Scientist: A glutamate sits beside a hydrophobic patch on our target, dihydrolipoamide dehydrogenase from Hymenobacteraceae. The target sequence is: MKKYILSFFLFAILLLTEGGSAWAQVQLPQASPAAMLRQTIGLTDITVNYHAPSVRGRKVFGELVPYGQLWRAGANEATLVTFQDELFLNNERVPAGTYSFFIFPQSDSLWHVVLNKDTTLWGLEGYNELDDVAYLEVKPVKTADFTETMQFSFSDITTNKAKLNLAWENTKISLSIETDVEKKALANINYALANAAADDWYTWAQCAEYMLPRKEHHQKALEWINKSIAIKENFYNNWIKAKLYAYNKEYQMAATLSAKAMQLGNSEPESYKTYAKQIETAYSEWKKRK

Our substitutions go into this 92-residue minibinder: GEEERHRRLYRRLRREYIALRERIIRALANGDDVDQLTVESFHLFHRILKLYRQTDNADMRRDMMRMLNFLTAANQTFREIDREIYERQMRI

Predicted complex (target, then binder):
């Protein structure tokens, strides 16, 4: 009896919304408004889309959000996280894609973050554990500051790492993120060099410069900077080549190329002046070394 | 080496599953409180799922999928029980 009554009401609601599609739709403020943040970590974009509930004088963890039960980490539609590339969360590999984001809170233990490949969930309606992609331990931390409206944020950002945080009430959880910047940088370099215009000396120089701290790639860096110079010799690509030799402790060649960069800089005084002191200082230092 | 470690883990997880399955069946039949079983079932599910994804042994994978299917159904039942209680409280 309840089953047929509910099914009838759901069918009637669908008919009303079909007919209502021809009528004007009104937008009114939501109690838990939509929010989005995007952060680039290295060369990978990470996006969070969620609805942000407020405490509104209630007790959250242990009551509104019971311990020992899965929670959508937000309100309304499930929270979604999008990873532009494969990355690591708490040292576990997660493929590129969009996932629903859930939390399994516990009163006297570590919590877990759950990523699920079904992106169409509203709350827990239709949730299936077989679609879980990640099950990640997180330690809840008590915060001194009170967070009235739930907030995702990124912190501790480095070249290839960050933390993804969720704070609400007086509780914060964090996931450690690591991206493979070198893999993507090398792919981007290969693509750019394969598609560089015939007169593009700068892209070759840029790619060579990226390899300067990466000694295992210095043979390629030398090939690329020589290609740059062959297209259009200037102070900048001579300076990059000088630095390449200095990284390899070949200071006589580095000094010679620095001197050449200074000479060539005279014909580009506006661009050169921002580099002049750096190059002159390096020349003075390197010419003293054997 | 690695296959033997996986087989030992499988036997341990299977033993834990059999005990938990009996407790779940009994609790649902008697209308007992399922809060602790919800937590235990959710954690055991993910431990089994992890091993399932790491092993190539067809017999173990088939048996683990049976365990995962049971725990999925149990977890769904637990959420329906808790959802009704939670939603009722929120309306009050």
């Amino acid at each position: 009896m309840k089953k047929y009554i509910l099914s009838f009401f759901l069918f009637a609601i669908l008919l009303l919304t079909e007919g209502g599609s021809a009528w004007a739709q009104v937008q009114l403020p939501q109690a838990s408004p939509a929010a989005m943040l995007r952060q680039t970590i290295g060369l990978t974009d990470i996006t969070v889309n969620y609805h942000a509930p407020s405490v509104r004088g209630r007790k959250v963890f242990g009551e509104l959000v019971p311990y020992g039960q899965l929670w959508r980490a937000g309100a309304n539609e499930a929270t979604l996280v999008t990873f532009q590339d494969e990355l690591f969360l708490n040292n576990e590999r997660v493929p590129a894609g969009t996932y629903s984001f859930f939390i399994f809170p516990q009163s006297d233990s570590l919590w877990h973050v759950v990523l699920n490949k079904d992106t169409t969930l509203w709350g827990l309606e239709g949730y299936n554990e077989l679609d879980d992609v990640a099950y990640l331990e997180v330690k809840p931390v008590k915060t001194a500051d009170f967070t009235e409206t739930m907030q995702f944020s990124f912190s501790d950002i480095t070249t290839n790492k960050a933390k993804l945080n969720l704070a609400w009430e007086n509780t914060k959880i964090s996931l450690s993120i690591e991206t493979d910047v070198e893999k993507k940088a090398l792919a981007n370099i290969n693509y750019a060099l394969a598609n560089a215009a015939a007169d593009d000396w700068y892209t070759w120089a840029q790619c060579a410069e990226y390899m300067l701290p990466r000694k295992e790639h210095h043979q390629k860096a030398l090939e690329w900077i020589n290609k740059s110079i062959a297209i259009k010799e200037n102070f900048y690509n001579n300076w990059i080549k000088a630095k390449l030799y200095a990284y390899n402790k070949e200071y006589q060649m580095a000094a010679t190329l620095s001197a050449k960069a200074m000479q060539l800089g005279n014909s580009e005084p506006e661009s050169y002046k921002t580099y002049a002191k750096q190059i002159e200082t390096a020349y003075s230092e390197w010419k003293k070394r054997k | 080496g690695e296959e033997e470690r996986h087989r030992r883990l499988y036997r341990r997880l299977r033993r834990e599953y059999i005990a938990l399955r009996e407790r779940i069946i009994r609790a649902l039949a008697n209308g007992d409180d399922v809060d602790q079983l919800t937590v235990e079932s959710f954690h055991l599910f993910h431990r089994i799922l992890k091993l399932y994804r790491q092993t190539d042994n067809a017999d173990m994978r088939r048996d683990m999928m049976r365990m995962l299917n049971f725990l999925t159904a149990a977890n769904q039942t637990f959420r329906e029980i808790d959802r009704e209680i939670y939603e009722r409280q929120m309306r009050i």

Colleague: That is target Glu129, and the patch includes Leu70, Phe104, Val114 and Tyr135. All structures and outcomes here are predictions, with no binding measurements behind them.

Scientist: What happens with arginine in place of Phe42, tyrosine in place of Phe45 and Arg53, and alanine in place of Asp82?

Colleague: Computed binding goes down sharply. Binder Phe42 originally covers the patch, where burying a charge is probably costly, but the variant has no reliable placement to inspect.

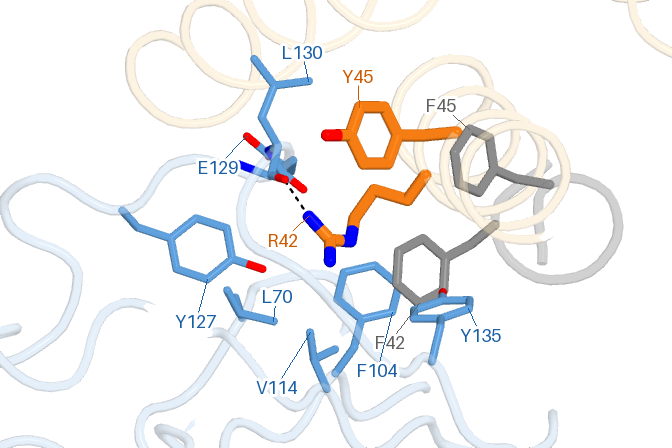
Arginine in place of Phe42 and tyrosine in place of Phe45 (old gray, new orange), with target Phe104 and Leu130 (blue). Dashes in these pictures mark polar contacts in a single prediction; some don't hold up in repeat predictions, and the text doesn't count them.

Scientist: And leucine in place of Phe42 and His46, lysine in place of Phe45, and tyrosine in place of Arg53?

Colleague: That comes out far behind in the prediction. Its geometry is uncertain, but leucine cannot reproduce His46's hydrogen bond to target Asp132.

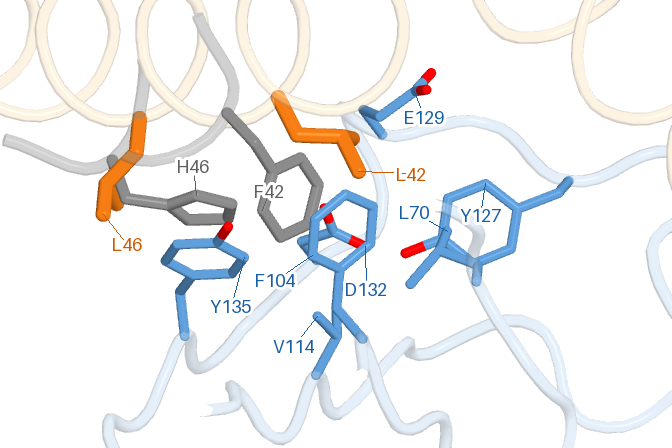
Leucine in place of Phe42 and His46, with target Asp132 and Tyr135.

Scientist: What about aspartate in place of Val39, tyrosine in place of Phe42 and His43, and tryptophan in place of Phe45?

Colleague: They are predicted to destabilize the complex greatly, and no dependable arrangement emerges. Val39 originally rests against target Gly68 and Phe104, an unlikely home for a carboxylate, and the larger aromatics may crowd the interface.

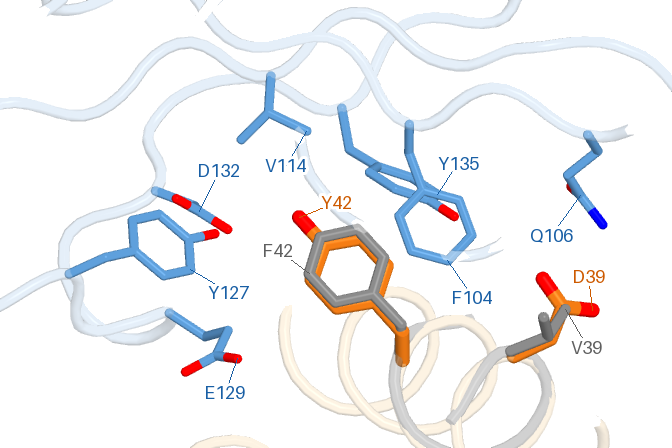
Tyrosine in place of Phe42 and aspartate in place of Val39, overlaid on the earlier pose with target Phe104 and Tyr135.

Scientist: Glutamine in place of Phe42, lysine in place of Leu49 and Asn75, and glutamate in place of Met90?

Colleague: Computed binding falls steeply, with no trustworthy pose. Lysines near target Glu129 look complementary, but perhaps cannot compensate for a polar amide on the hydrophobic patch.

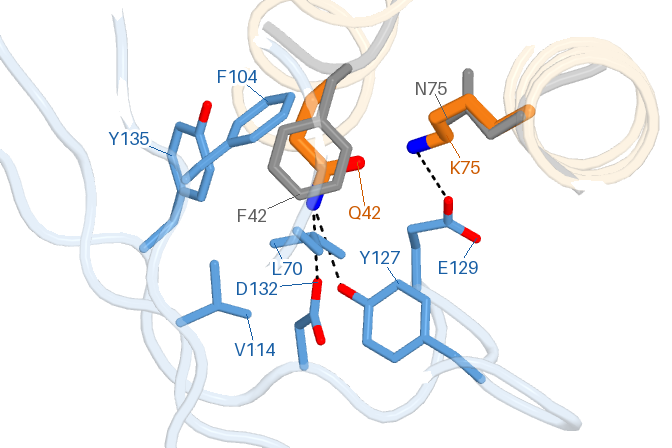
Glutamine in place of Phe42 and lysine in place of Asn75, with target Phe104 and Glu129.

Scientist: How about glutamate in place of Arg79 and serine in place of Tyr86?

Colleague: This pair is predicted to impair binding severely. Arg79 forms a salt bridge with target Glu129 and a hydrogen bond to the target's Tyr127 backbone. Reversing its charge plausibly causes repulsion, though the new contacts are unresolved.

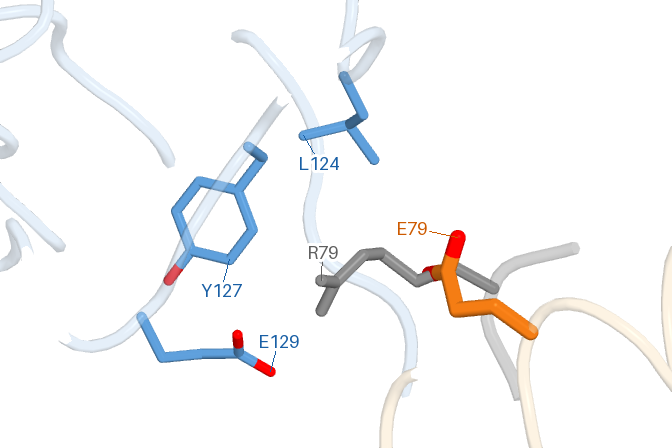
Glutamate in place of Arg79, with target Tyr127 and Glu129.

Scientist: Isoleucine in place of Phe45 and Arg53, lysine in place of Arg83, and alanine in place of Met90?

Colleague: Computed binding goes down. Ile45 still touches target Glu129 but misses Leu130, and position 53 loses its hydrogen bond to the target's Asp132 backbone.

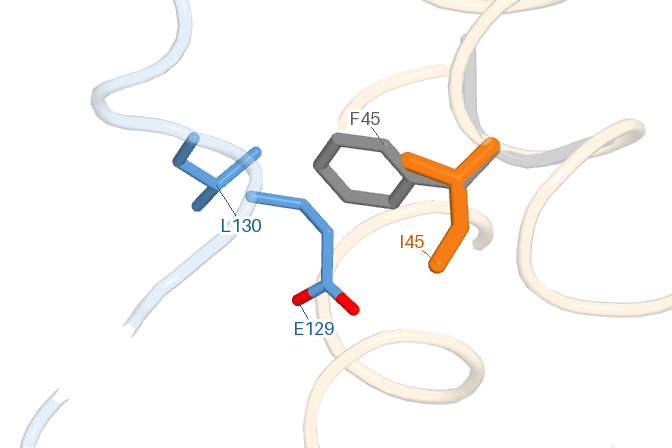
Isoleucine in place of Phe45, with target Glu129 and Leu130.

Scientist: What do methionine in place of Val39 and leucine in place of Phe42 do?

Colleague: They come out behind in the prediction. Met39 trades target Gly68 for Gln106. Leu42 keeps target Phe104 and Tyr135 but loses Leu70, Val114 and Glu129, suggesting that size matters alongside hydrophobicity.

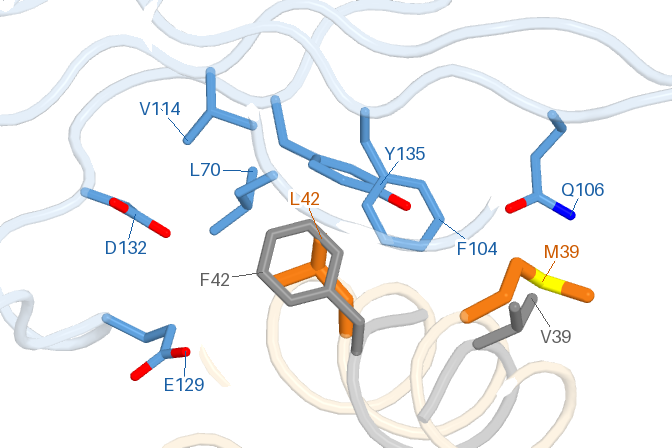
Leucine in place of Phe42 and methionine in place of Val39, with target Leu70, Phe104 and Val114.

Scientist: And asparagine in place of Phe45 with lysine in place of Arg79?

Colleague: That trial is predicted to destabilize the complex. Asn45 loses target Leu130. Lys79 keeps the charge but neither the salt bridge nor the backbone hydrogen bond, perhaps lacking arginine's reach.

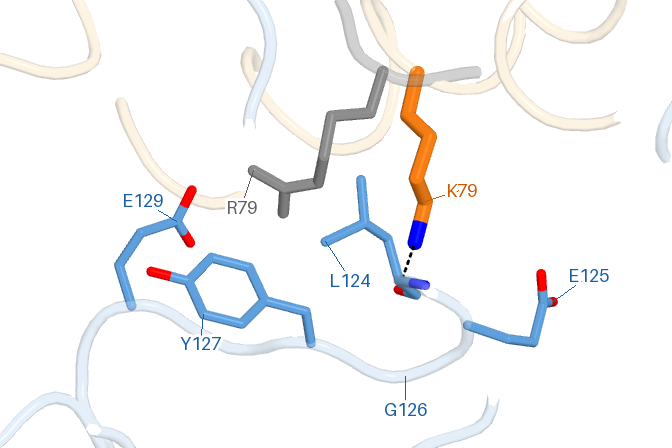
Lysine in place of Arg79, with target Leu124, Tyr127 and Glu129.

Scientist: Still from the starting design, glutamate in place of Arg12, leucine in place of Ile18 and Asn75, and isoleucine in place of Phe45?

Colleague: These are predicted to improve binding, and all carry forward in the current lead. Leu75 lies against target Glu129 without asparagine's hydrogen bond. Ile45 gives up target Leu130, which binder Thr72 picks up. Binder Phe42 leaves target Glu129, while it and His43 gain target His112. Positions 12 and 18 make no lasting contact, and no single substitution can take the credit.

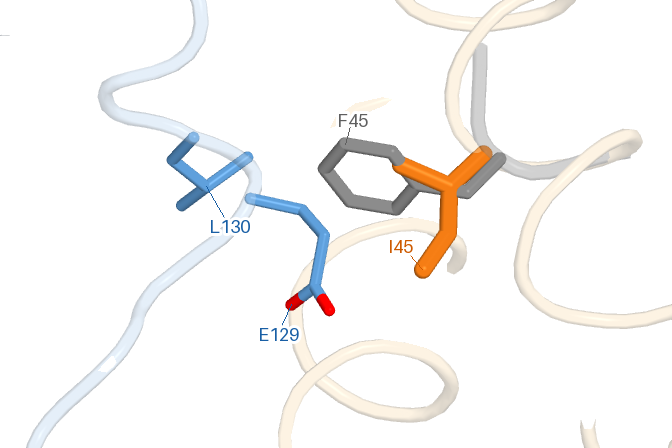
Isoleucine in place of Phe45, with target Glu129 and Leu130.

Scientist: Next, glycine in place of Phe42 and Asp82, lysine in place of Arg91, and glutamine in place of Ile92?

Colleague: Computed binding drops far below the current lead's, and the binder shifts. Gly42 only grazes target Tyr135, while Gln92 loses isoleucine's contacts with target Pro53, Leu64 and Ala75. Both hydrophobic losses probably contribute.

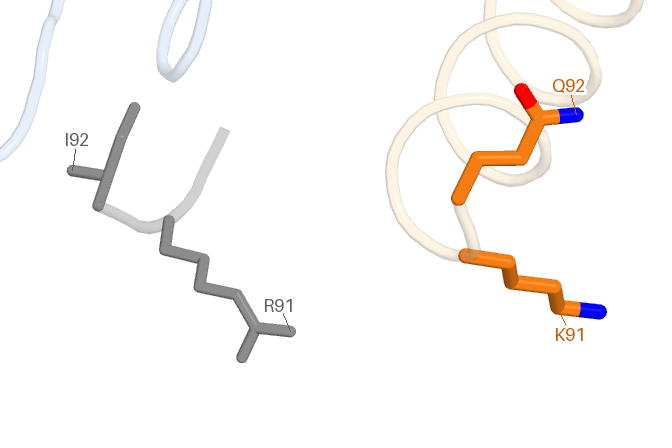
Glutamine in place of Ile92 and lysine in place of Arg91, with the old binder overlaid on the new pose.

Scientist: What about glutamate in place of Arg11 and Arg66?

Colleague: The pair comes out ahead in the prediction and joins the current lead. Neither position steadily touches the target, before or after. Binder Ile92 gains target Trp71, but the contacts offer no clear explanation.

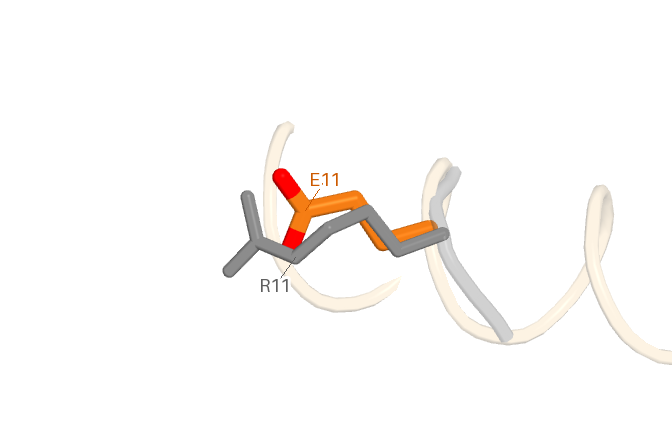
Glutamate in place of binder Arg11.

Scientist: Glycine in place of Leu68 and alanine in place of Leu75?

Colleague: They are predicted to impair binding relative to the current lead. The leucines lean on target Leu130 and Glu129, respectively, which their replacements scarcely reach. Glycine may also loosen the helix.

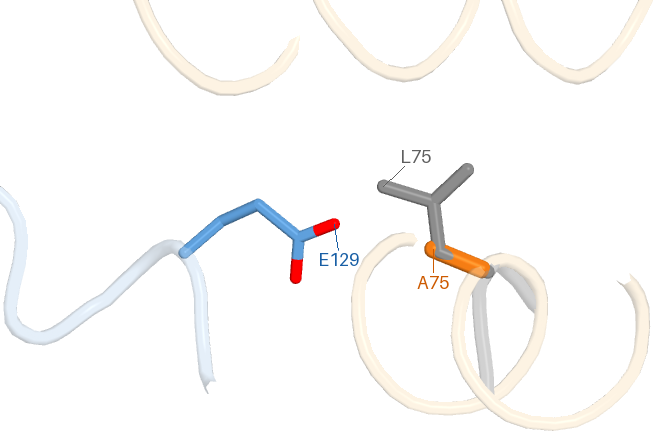
Alanine in place of Leu75, with target Glu129.

Scientist: Alanine in place of Arg79 and valine in place of Ile85?

Colleague: Computed binding goes down heavily. Val85 retains target Pro66 and Gln69, whereas Ala79 loses target Leu124, Tyr127 and Glu129, making the missing arginine the likelier cause.

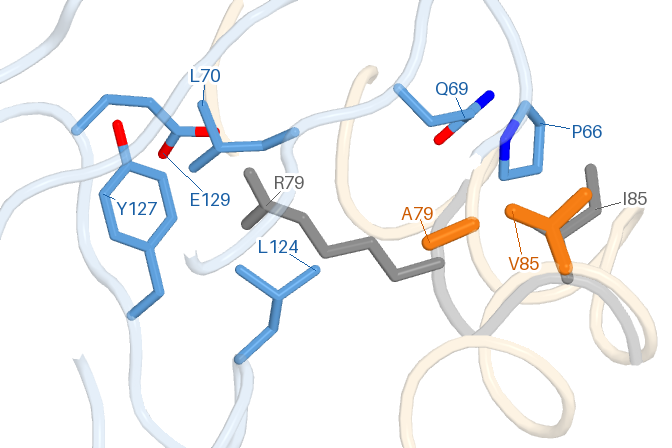
Valine in place of Ile85 and alanine in place of Arg79, with target Pro66, Gln69 and Glu129.

Scientist: And methionine in place of Leu68, tyrosine in place of Arg79, and alanine in place of Ile85 and Arg88?

Colleague: This is predicted to destabilize the complex greatly. Met68 keeps target Leu130, and Tyr79 hydrogen-bonds to target Glu129 but supplies no salt bridge. The alanines hardly reach target Pro66, Gln69 and Leu64, and Arg88's bond to the target's Glu63 backbone disappears.

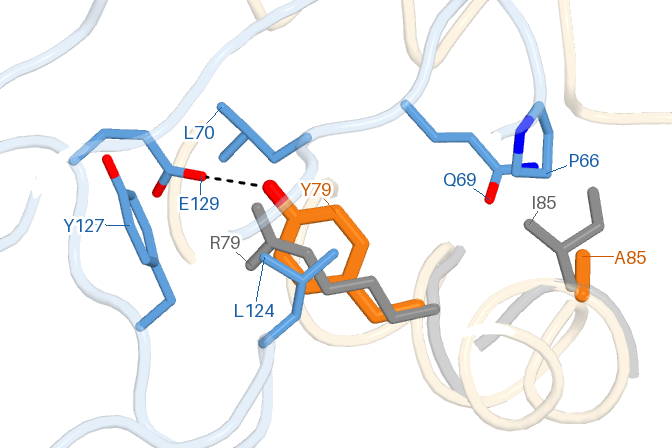
Tyrosine in place of Arg79 and alanine in place of Ile85, with target Pro66, Leu124 and Glu129.

Scientist: Which design is best overall?

Colleague: The one carrying Glu11, Glu12, Leu18, Ile45, Glu66 and Leu75, far ahead of the start in predicted binding: GEEERHRRLYEELRREYLALRERIIRALANGDDVDQLTVESFHLIHRILKLYRQTDNADMRRDMMEMLNFLTAALQTFREIDREIYERQMRI

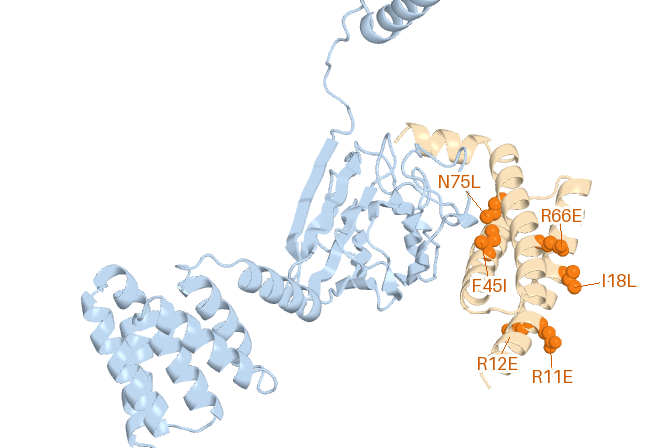
The final complex, with target pale blue, binder pale orange and substituted side chains as orange spheres.

Scientist: So what does this target want?

Colleague: The predictions favor phenylalanine at binder position 42, spanning the hydrophobic patch, and arginine at 79, linking target Glu129 and the Tyr127 backbone. Binder His43, His46 and Arg53 add hydrogen bonds around target Gln106, Asp132 and Tyr135, while Arg88 holds the target's Glu63 backbone. Nonpolar side chains at binder positions 39, 45, 68, 75, 85 and 92 extend the packing.

Because the substitutions come in groups, these preferences are inferences. Still, the predictions argue against shrinking Phe42 or making it polar, replacing Arg79 even with lysine, and trimming the packing residues to alanine or glycine.